The starting design is a nanobody that sits across a helical face of a J domain-containing protein, touching it with all three CDR loops and part of the framework.

Target sequence: MHAKPPITMITDDSAYEILQVDKTASSEEILEKYEQLKSAYKKVRADTEDLRTKLAYQLKQIELDDAYLYLKKYQKL

Starting nanobody: QVQLQESGGGLVQAGGSLRLSCTTSGFTYRYSLSSWFRQAPGEEREFVGAIPSNSNISDYADSVKGRFTISRDNAKNTFYLQMNSLKTEDTAVYYCARLFVRGADREFDVWGQGTQVTVSS

Co-folded model of the target and the binder:
């Protein structure tokens, strides 16, 4: 069978993991960590001369945004 | 386990065209960068171009801009390198690679075995 590979998606567990916060974190703690990580990833993209690193951290930024939006939508932040 | 397989390499005359394919099998992650690299004998491996999973906009090394195009077919879990206006200096082993990201501390590369492209004058 030539089924295409399964793709992992953002879930409750992975959203908290991506944001590096405990599942008991308040909405304020989640927002603070989100902004901290967003700023850190932006700095890596700005500081590096390596194109591959720039592209990788663009992807990390998008994953981070998706994780935050997931928590806002499904955990009523 | 994620695996990549290239196909489509071969011998082509200068000025000609060739299309390479790279198919992914195994588990994959939503956030990935699909890339082509090449290595000529005695040279270091060189970035050719990449397309991120979140965009149809690709980026290329200056030496191939305007001649090479990366595309993908998500239904087949395959991405491509269309090489036009080939030159003898494009002769190399071409590798596909995917960089998968998950969170701040999880990223890893997967590489194909390589496919030979030979451009004769």
């Amino acid at each position: 069978m030539h089924a295409k590979p399964p793709i992992t998606m953002i879930t409750d567990d992975s959203a908290y993991e991506i944001l590096q916060v405990d599942k008991t974190a308040s909405s304020e703690e989640i927002l603070e960590k989100y902004e901290q990580l967003k700023s850190a990833y932006k700095k890596v993209r700005a500081d590096t001369e390596d194109l591959r690193t720039k592209l990788a951290y663009q992807l990390k930024q998008i994953e981070l945004d998706d994780a935050y939006l997931y928590l806002k939508k499904y955990q009523k932040l | 386990q994620v695996q990549l397989q290239e196909s489509g390499g071969g011998l082509v005359q200068a000025g000609g065209s060739l299309r390479l394919s790279c198919t992914t099998s195994g588990f994959t992650y939503r956030y990935s960068l699909s890339s082509w690299f090449r290595q000529a004998p005695g040279e270091e491996r060189e970035f050719v171009g990449a397309i991120p999973s979140n965009s149809n906009i690709s980026d290329y090394a200056d030496s191939v801009k305007g001649r090479f195009t990366i595309s993908r077919d998500n239904a087949k879990n395959t991405f491509y390198l269309q090489m036009n206006s080939l030159k003898t200096e494009d002769t190399a082993v071409y590798y596909c690679a995917r960089l998968f990201v998950r969170g701040a501390d999880r990223e890893f590369d997967v590489w194909g075995q390589g496919t030979q492209v030979t451009v004769s004058s």

Residues are numbered sequentially along each chain, not by an antibody scheme. In CDR1, Y31 lies against target I10, I62 and E63 and hydrogen-bonds to target D66. Nanobody L33, F47, P52 and V101 cover a nonpolar strip formed by target L51, L55 and L59. In CDR3, R102 and R106 pair with target E17, D109 pairs with target R52, and the G103 backbone hydrogen-bonds to target K60 and E63.

The structures and the effect of every mutation are computed by a model, not measured. Each mutant is made from, and compared with, the baseline, meaning the best design so far.

## Mutant 1

R30E+P52L+L99G+R102F is computed to be strongly unfavorable. In the baseline, R30 only grazes the target, P52 rests on target L59, L99 on target A56, and R102 pairs with target E17. The model cannot place the mutant reliably, so the loss cannot be traced to any one mutation.

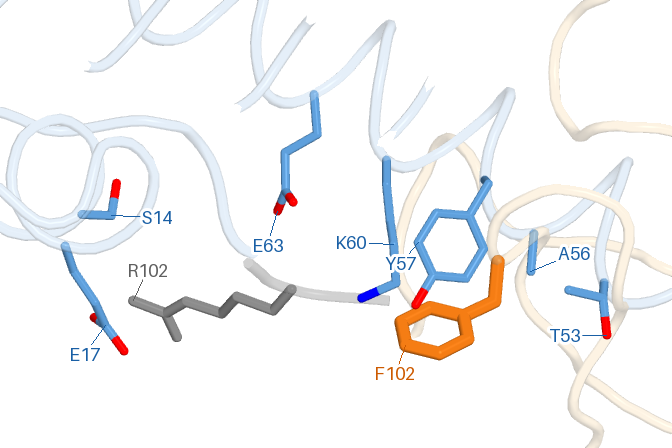
R102F laid onto the earlier pose, with the old side chain gray, the new one orange, and target residues including S14, E17 and K60 blue. The close-ups each come from a single predicted structure, whose polar contacts are dashed; some don't hold up in repeat predictions, and the text doesn't count them.

## Mutant 2

V101Y reduces predicted binding. The CDR3 valine fits against target L59 and K60, and with tyrosine no dependable pose emerges. The ring may be too large for a site that suits a branched aliphatic group.

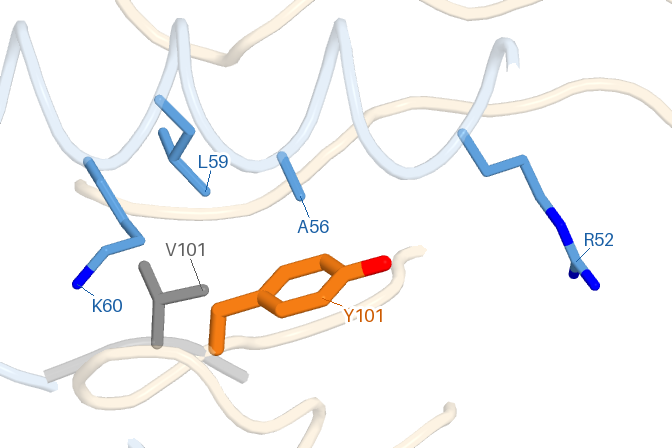
V101Y with target R52, A56, L59 and K60.

## Mutant 3

A104P is predicted to be helpful and enters the baseline. Alanine at this CDR3 position touches target Y41, while proline also reaches target Q20 and L37 and keeps the backbone hydrogen bond to target K60. Nanobody E107 now packs against that lysine too. The proline ring probably fills more of the surface and may stiffen the loop.

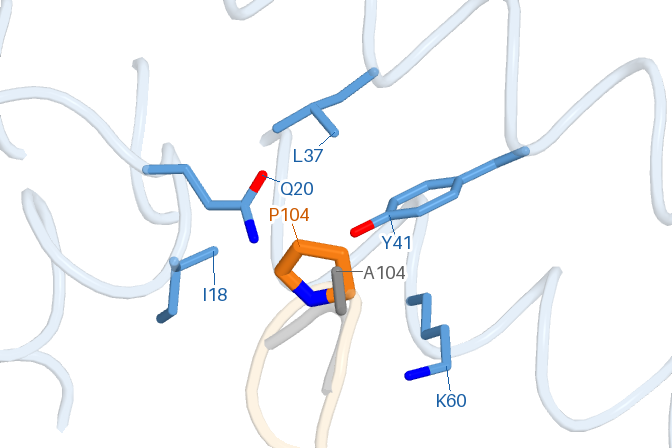
A104P with target Q20, L37, Y41 and K60.

## Mutant 4

N54V ranks higher and is carried forward. In CDR2, asparagine touches target L59 and I62, whereas valine touches only I62. Elsewhere, nanobody R102 gains contact with target S14, and nanobody R30 loses a salt bridge to target D66. The contacts show no obvious net gain, though a nonpolar side chain is plausibly a better neighbor for isoleucine than an amide.

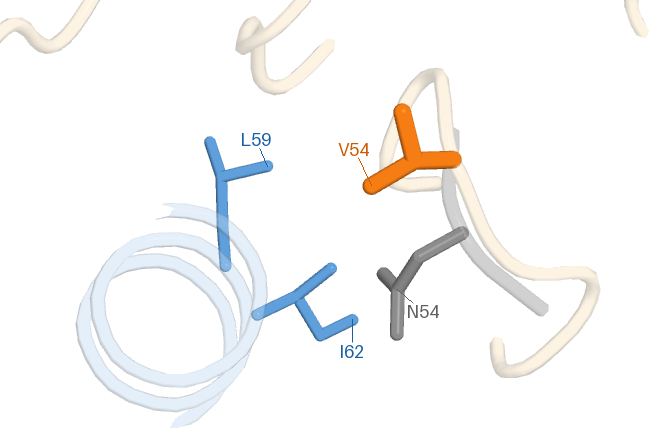
N54V beside target L59 and I62.

## Mutant 5

With S32F+L33G+D59W+V101S, the nanobody is far less likely to bind, by the model. Baseline L33 covers target R52, L55 and A56, V101 covers target L59 and K60, D59 meets target L51, and S32 is marginal. No reliable pose is found. Stripping aliphatic side chains and adding large rings could each contribute.

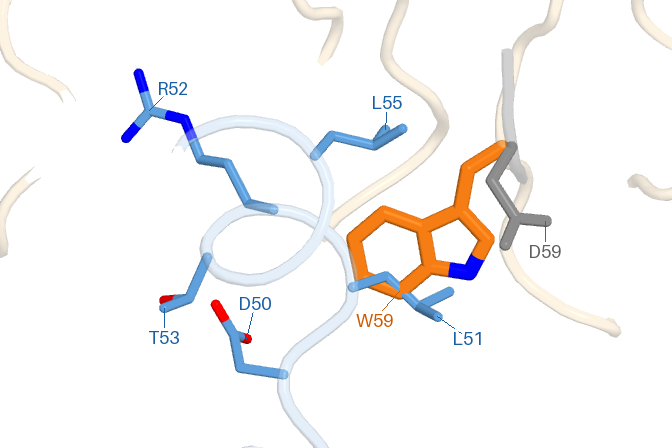
D59W laid onto the earlier pose, near target L51, R52 and L55.

## Mutant 6

R102Y+P104W+R106K+E107I, all in CDR3, ranks far lower. The salt bridges from positions 102 and 106 to target E17 disappear, as does that from 107 to target K60. Y102 lies against target I7 instead, and W104 retains target Q20 but leaves L37 and Y41. Lost charge pairing and a poorly fitting indole are both plausible causes.

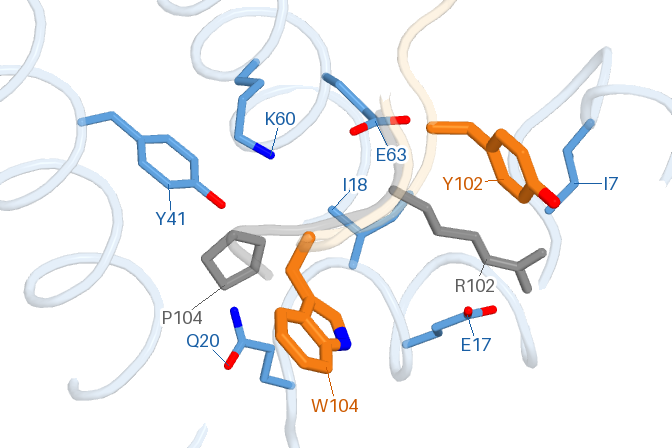
P104W and R102Y with target I7, E17, Q20, Y41 and K60.

## Mutant 7

V54N+R102D+P104A+R106S is predicted to be harmful. The pose shifts: D102 and S106 have no stable partners, A104 leaves the patch around target Y41, and N54 only brushes target I62 and D66. Nanobody G103 also loses its backbone hydrogen bonds. Replacing the arginines near target E17, one of them with another acid, may help dislodge CDR3, but two favorable mutations are undone at the same time.

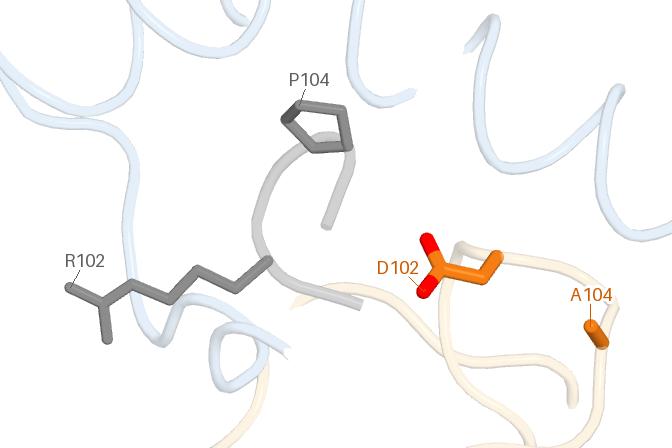
R102D and P104A, with the old binder laid onto the new pose.

## Mutant 8

L33H is computed to be unfavorable. The CDR1 leucine spans target R52, L55 and A56, while histidine meets target L55 and L59. Neighboring contacts rearrange, with nanobody L99 and V101 reaching target A56 and V54 leaving target I62. A flat, polar ring seems to match this largely nonpolar stretch less well than leucine.

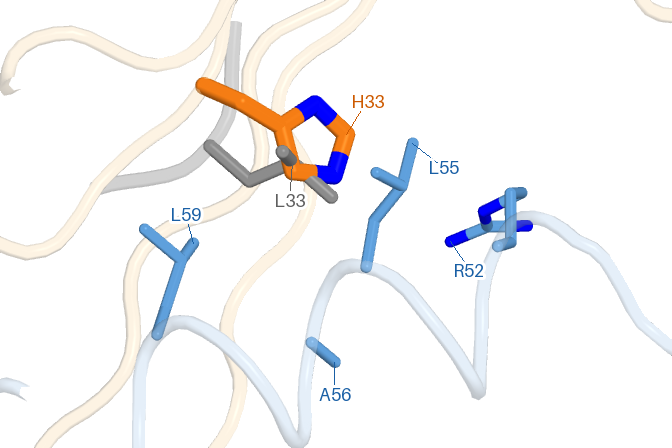
L33H with target R52, L55, A56 and L59.

## Mutant 9

G103D sharply reduces predicted binding. The glycine backbone hydrogen-bonds to target K60 and E63, but aspartate makes no lasting contact. Its CDR3 neighbors suffer too, as R102 loses packing against target S14 and E17, and P104 against target L37. The turn may have no room for a side chain, and target E63 could repel the carboxylate.

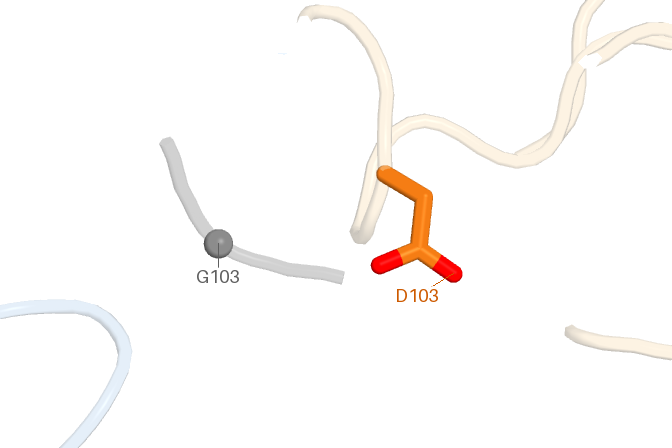
G103D, with the old binder laid onto the new pose.

## Mutant 10

L33G+S35Y+I57V+D109S is predicted to be very harmful. The nanobody adopts a different pose, with Y35 against target Q58 and I62, S109 hydrogen-bonded to target D65, and position 57 still peripheral. Gone are the packing of L33 and the salt bridge from D109 to target R52. The new contacts apparently do not compensate.

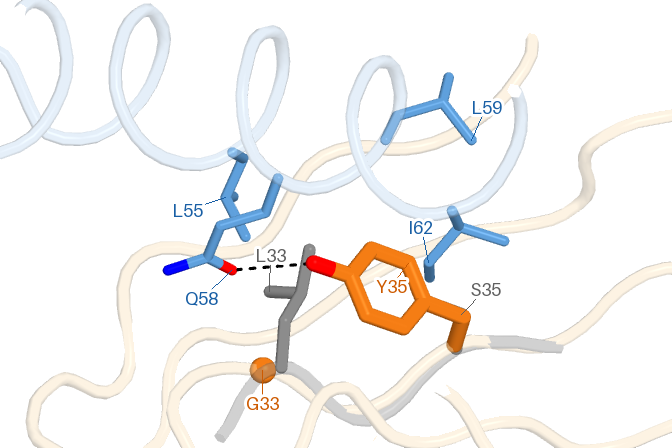
S35Y and L33G near target L55, Q58, L59 and I62, with the old binder laid onto the new pose.

## Mutant 11

The reversion P104A ranks lower. Alanine touches target Y41 and forms backbone hydrogen bonds to target Y41 and K60, but no longer reaches Q20 or L37. This agrees with mutant 3 and suggests that proline's wider coverage is worth more than the added hydrogen bond.

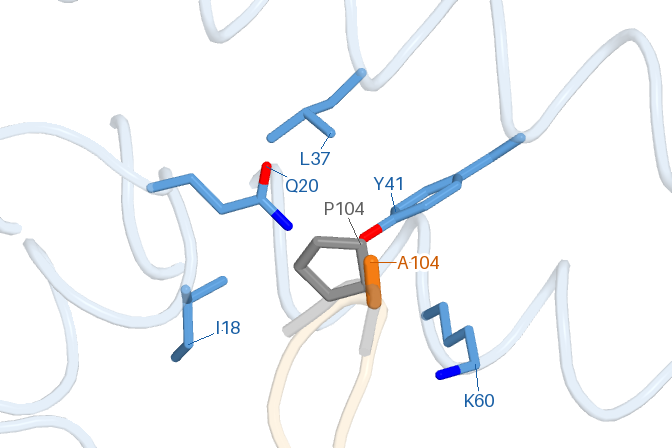
P104A with target Q20, L37, Y41 and K60.

## Mutant 12

R102K leaves predicted binding essentially unchanged, and the baseline keeps arginine. Lysine preserves the salt bridge to target E17 and the packing against S14 and E17, giving up only target I18. The guanidinium group itself therefore appears dispensable.

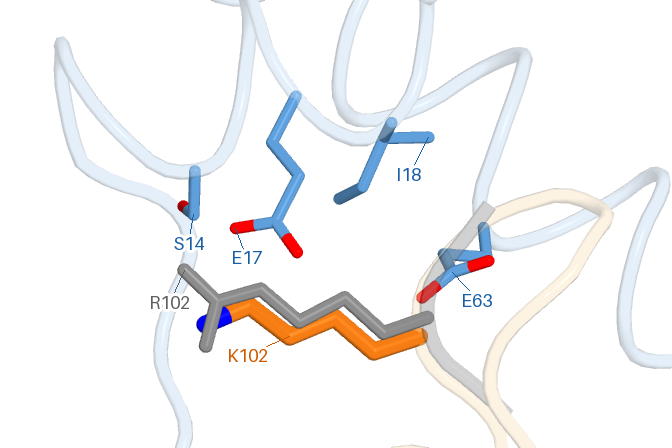
R102K with target S14, E17 and I18.

## Mutant 13

Y31I is computed to be highly unfavorable. The CDR1 tyrosine stretches across target I10, L59, I62, E63 and D66 and hydrogen-bonds to D66. Isoleucine holds only target L59 and E63. Hydrophobicity alone seems insufficient at a site that calls for the reach of the ring and perhaps its hydroxyl.

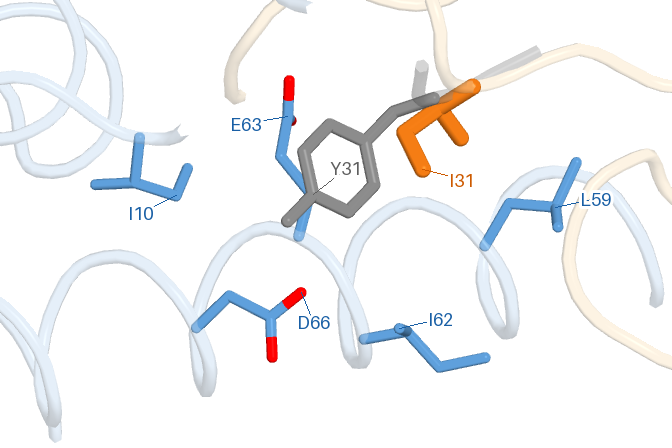
Y31I with target I10, L59, I62, E63 and D66.

## Mutant 14

V54Y+V101N+D105I+R106Q greatly reduces predicted binding. The two valines cover target L59, K60 and I62 between them, and neither replacement keeps a stable contact. The hydrogen bond from nanobody D105 to target Q20 and the salt bridge from R106 to target E17 also go, and the unmutated R102 and G103 lose contacts. Much of CDR3 appears to come away from its site, though no single mutation can be blamed.

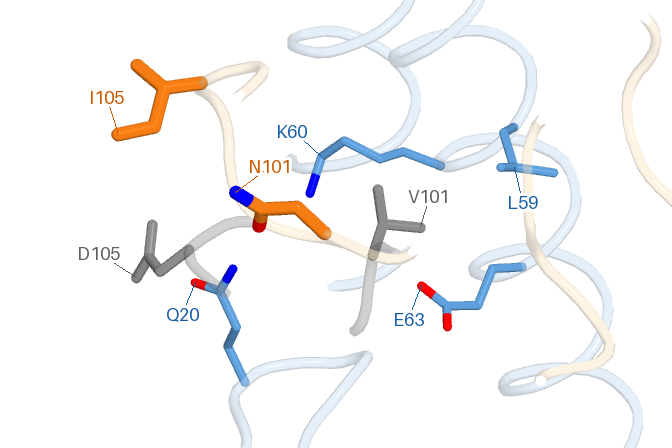
V101N and D105I with target Q20, L59, K60 and E63.

## Mutant 15

P52L+V101I+R102F+E107D improves predicted binding, and all four mutations join the baseline. In CDR2, proline only skims target L59, whereas leucine lies against target L55, Q58 and L59. In CDR3, I101 keeps the contacts of valine and adds target E63. F102 gives up the salt bridge to target E17 but still covers S14, E17 and I18, and the shorter D107 remains paired with target K60. Fuller packing along the helix is a plausible source of the gain, although no mutation is tested alone. P52L and R102F also occur in mutant 1, which suggests that the loss there arises from their companions or from the different background.

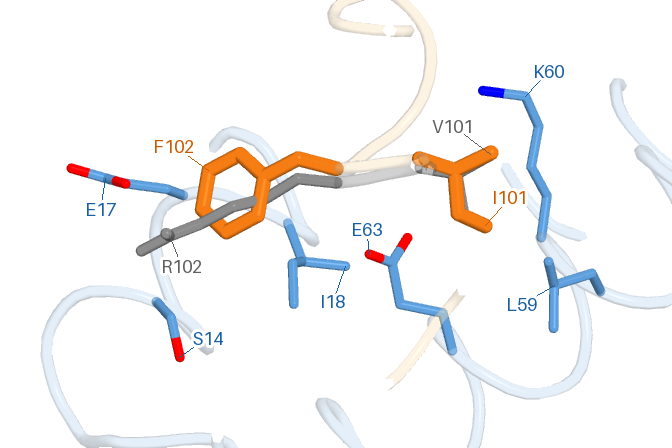
R102F and V101I with target S14, E17, I18, L59, K60 and E63.

## Mutant 16

Y31F+S35P+V54S+L99P ranks far lower. In the baseline, Y31 hydrogen-bonds to target D66 and V54 rests on target I62, while S35 and L99 make only glancing contact near target R52. The model finds no trustworthy pose for the mutant. Losing the tyrosine hydroxyl or the valine's packing may matter, and the two prolines could distort the strands that support the loops.

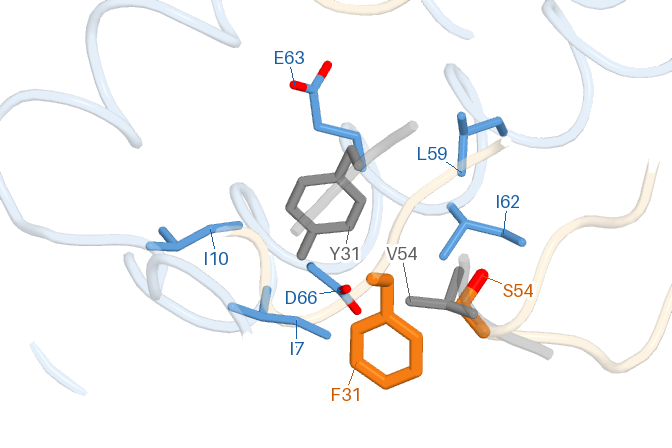
Y31F and V54S laid onto the earlier pose, near target I10, L59, I62, E63 and D66.

## Mutant 17

Y31H makes the nanobody much less likely to bind, by the model. Tyrosine covers target I10, L59, E63 and D66, but the mutant docks in another way, with histidine against target E17. The smaller, more polar ring probably cannot both cover the original patch and reach D66. Together with Y31I, this points to the tyrosine as an anchor of the interface.

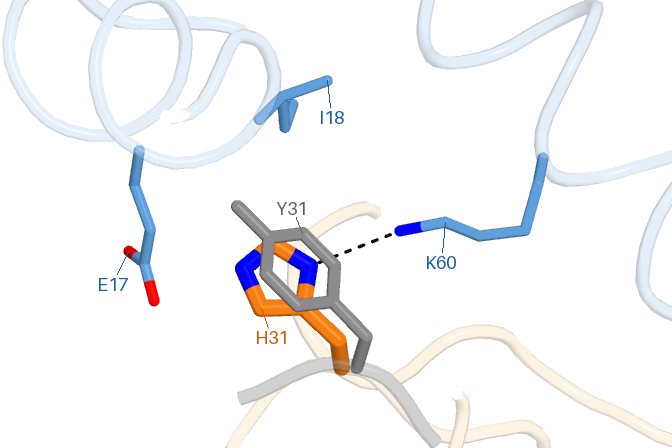
Y31H near target E17, I18 and K60, with the old binder laid onto the new pose.

## Mutant 18

Y29F+Y31I+A50Y+S53F is predicted to be severely harmful. Apart from Y31, the replaced residues have little contact, with Y29 near target I7 and T8, A50 near target L55, and S53 near target L59. The mutant has no reliable pose to inspect. Y31I alone causes a large drop in mutant 13 and could account for this one, although the new rings in CDR2 may also crowd the helix.

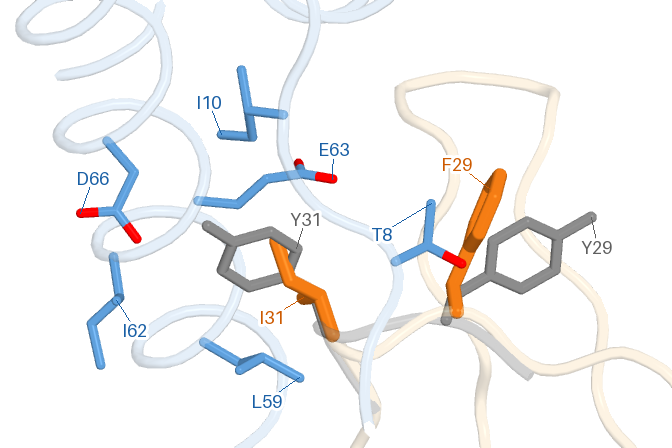
Y31I and Y29F laid onto the earlier pose, near target T8, I10, L59, E63 and D66.

## Mutant 19

F102Y is predicted to be harmless, with no clear gain, so the baseline keeps phenylalanine. Both rings lie against target S14, E17 and I18, and tyrosine adds a hydrogen bond to E17. That bond may do little more than replace the ones both groups would otherwise make with water.

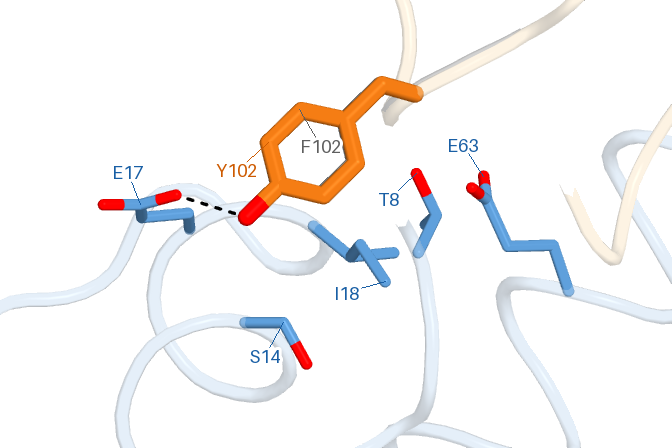
F102Y with target S14, E17 and I18.

## The final design

The best design overall is mutant 15, which ranks far higher than the start and differs from it by P52L+N54V+V101I+R102F+A104P+E107D. The model places its interface with confidence.

Final nanobody: QVQLQESGGGLVQAGGSLRLSCTTSGFTYRYSLSSWFRQAPGEEREFVGAILSVSNISDYADSVKGRFTISRDNAKNTFYLQMNSLKTEDTAVYYCARLFIFGPDRDFDVWGQGTQVTVSS

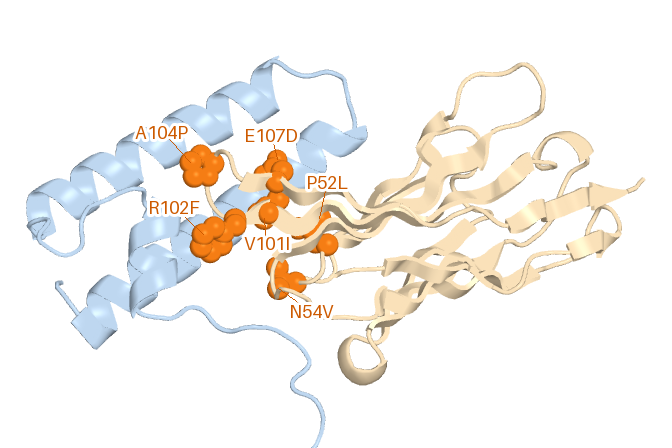
The whole final complex, with the target pale blue, the nanobody pale orange, and the side chains that differ from the start as orange spheres.

## What this target wants from a binder

The predictions favor aliphatic cover for the helical strip that runs through target L55, L59 and I62. The nanobody supplies it with leucines at 33 and 52, valine at 54, and valine or isoleucine at 101. Framework F37 and F47 close one end of the strip, around target L51 and R52. At the other end, the model strongly prefers tyrosine at nanobody position 31, where it combines broad packing with a hydrogen bond to target D66.

In CDR3, the favored arrangement is glycine at 103, whose backbone bonds to target K60 and E63, followed by proline at 104 against target Q20, L37 and Y41. Position 102 is more permissive, accepting a long basic side chain or an aromatic ring over target S14 and E17. Polar pairs surround these contacts: nanobody D105 with target Q20, R106 with target E17, an acid at 107 with target K60, and D109 with target R52. Their individual worth is uncertain, since they are changed only in combination.

The predictions argue against isoleucine or histidine at nanobody position 31, histidine at 33, tyrosine at 101, aspartate at 103 and alanine at 104. They also disfavor combinations that strip the aliphatic side chains from 33 or 101, or that break several of the CDR3 polar pairs at once.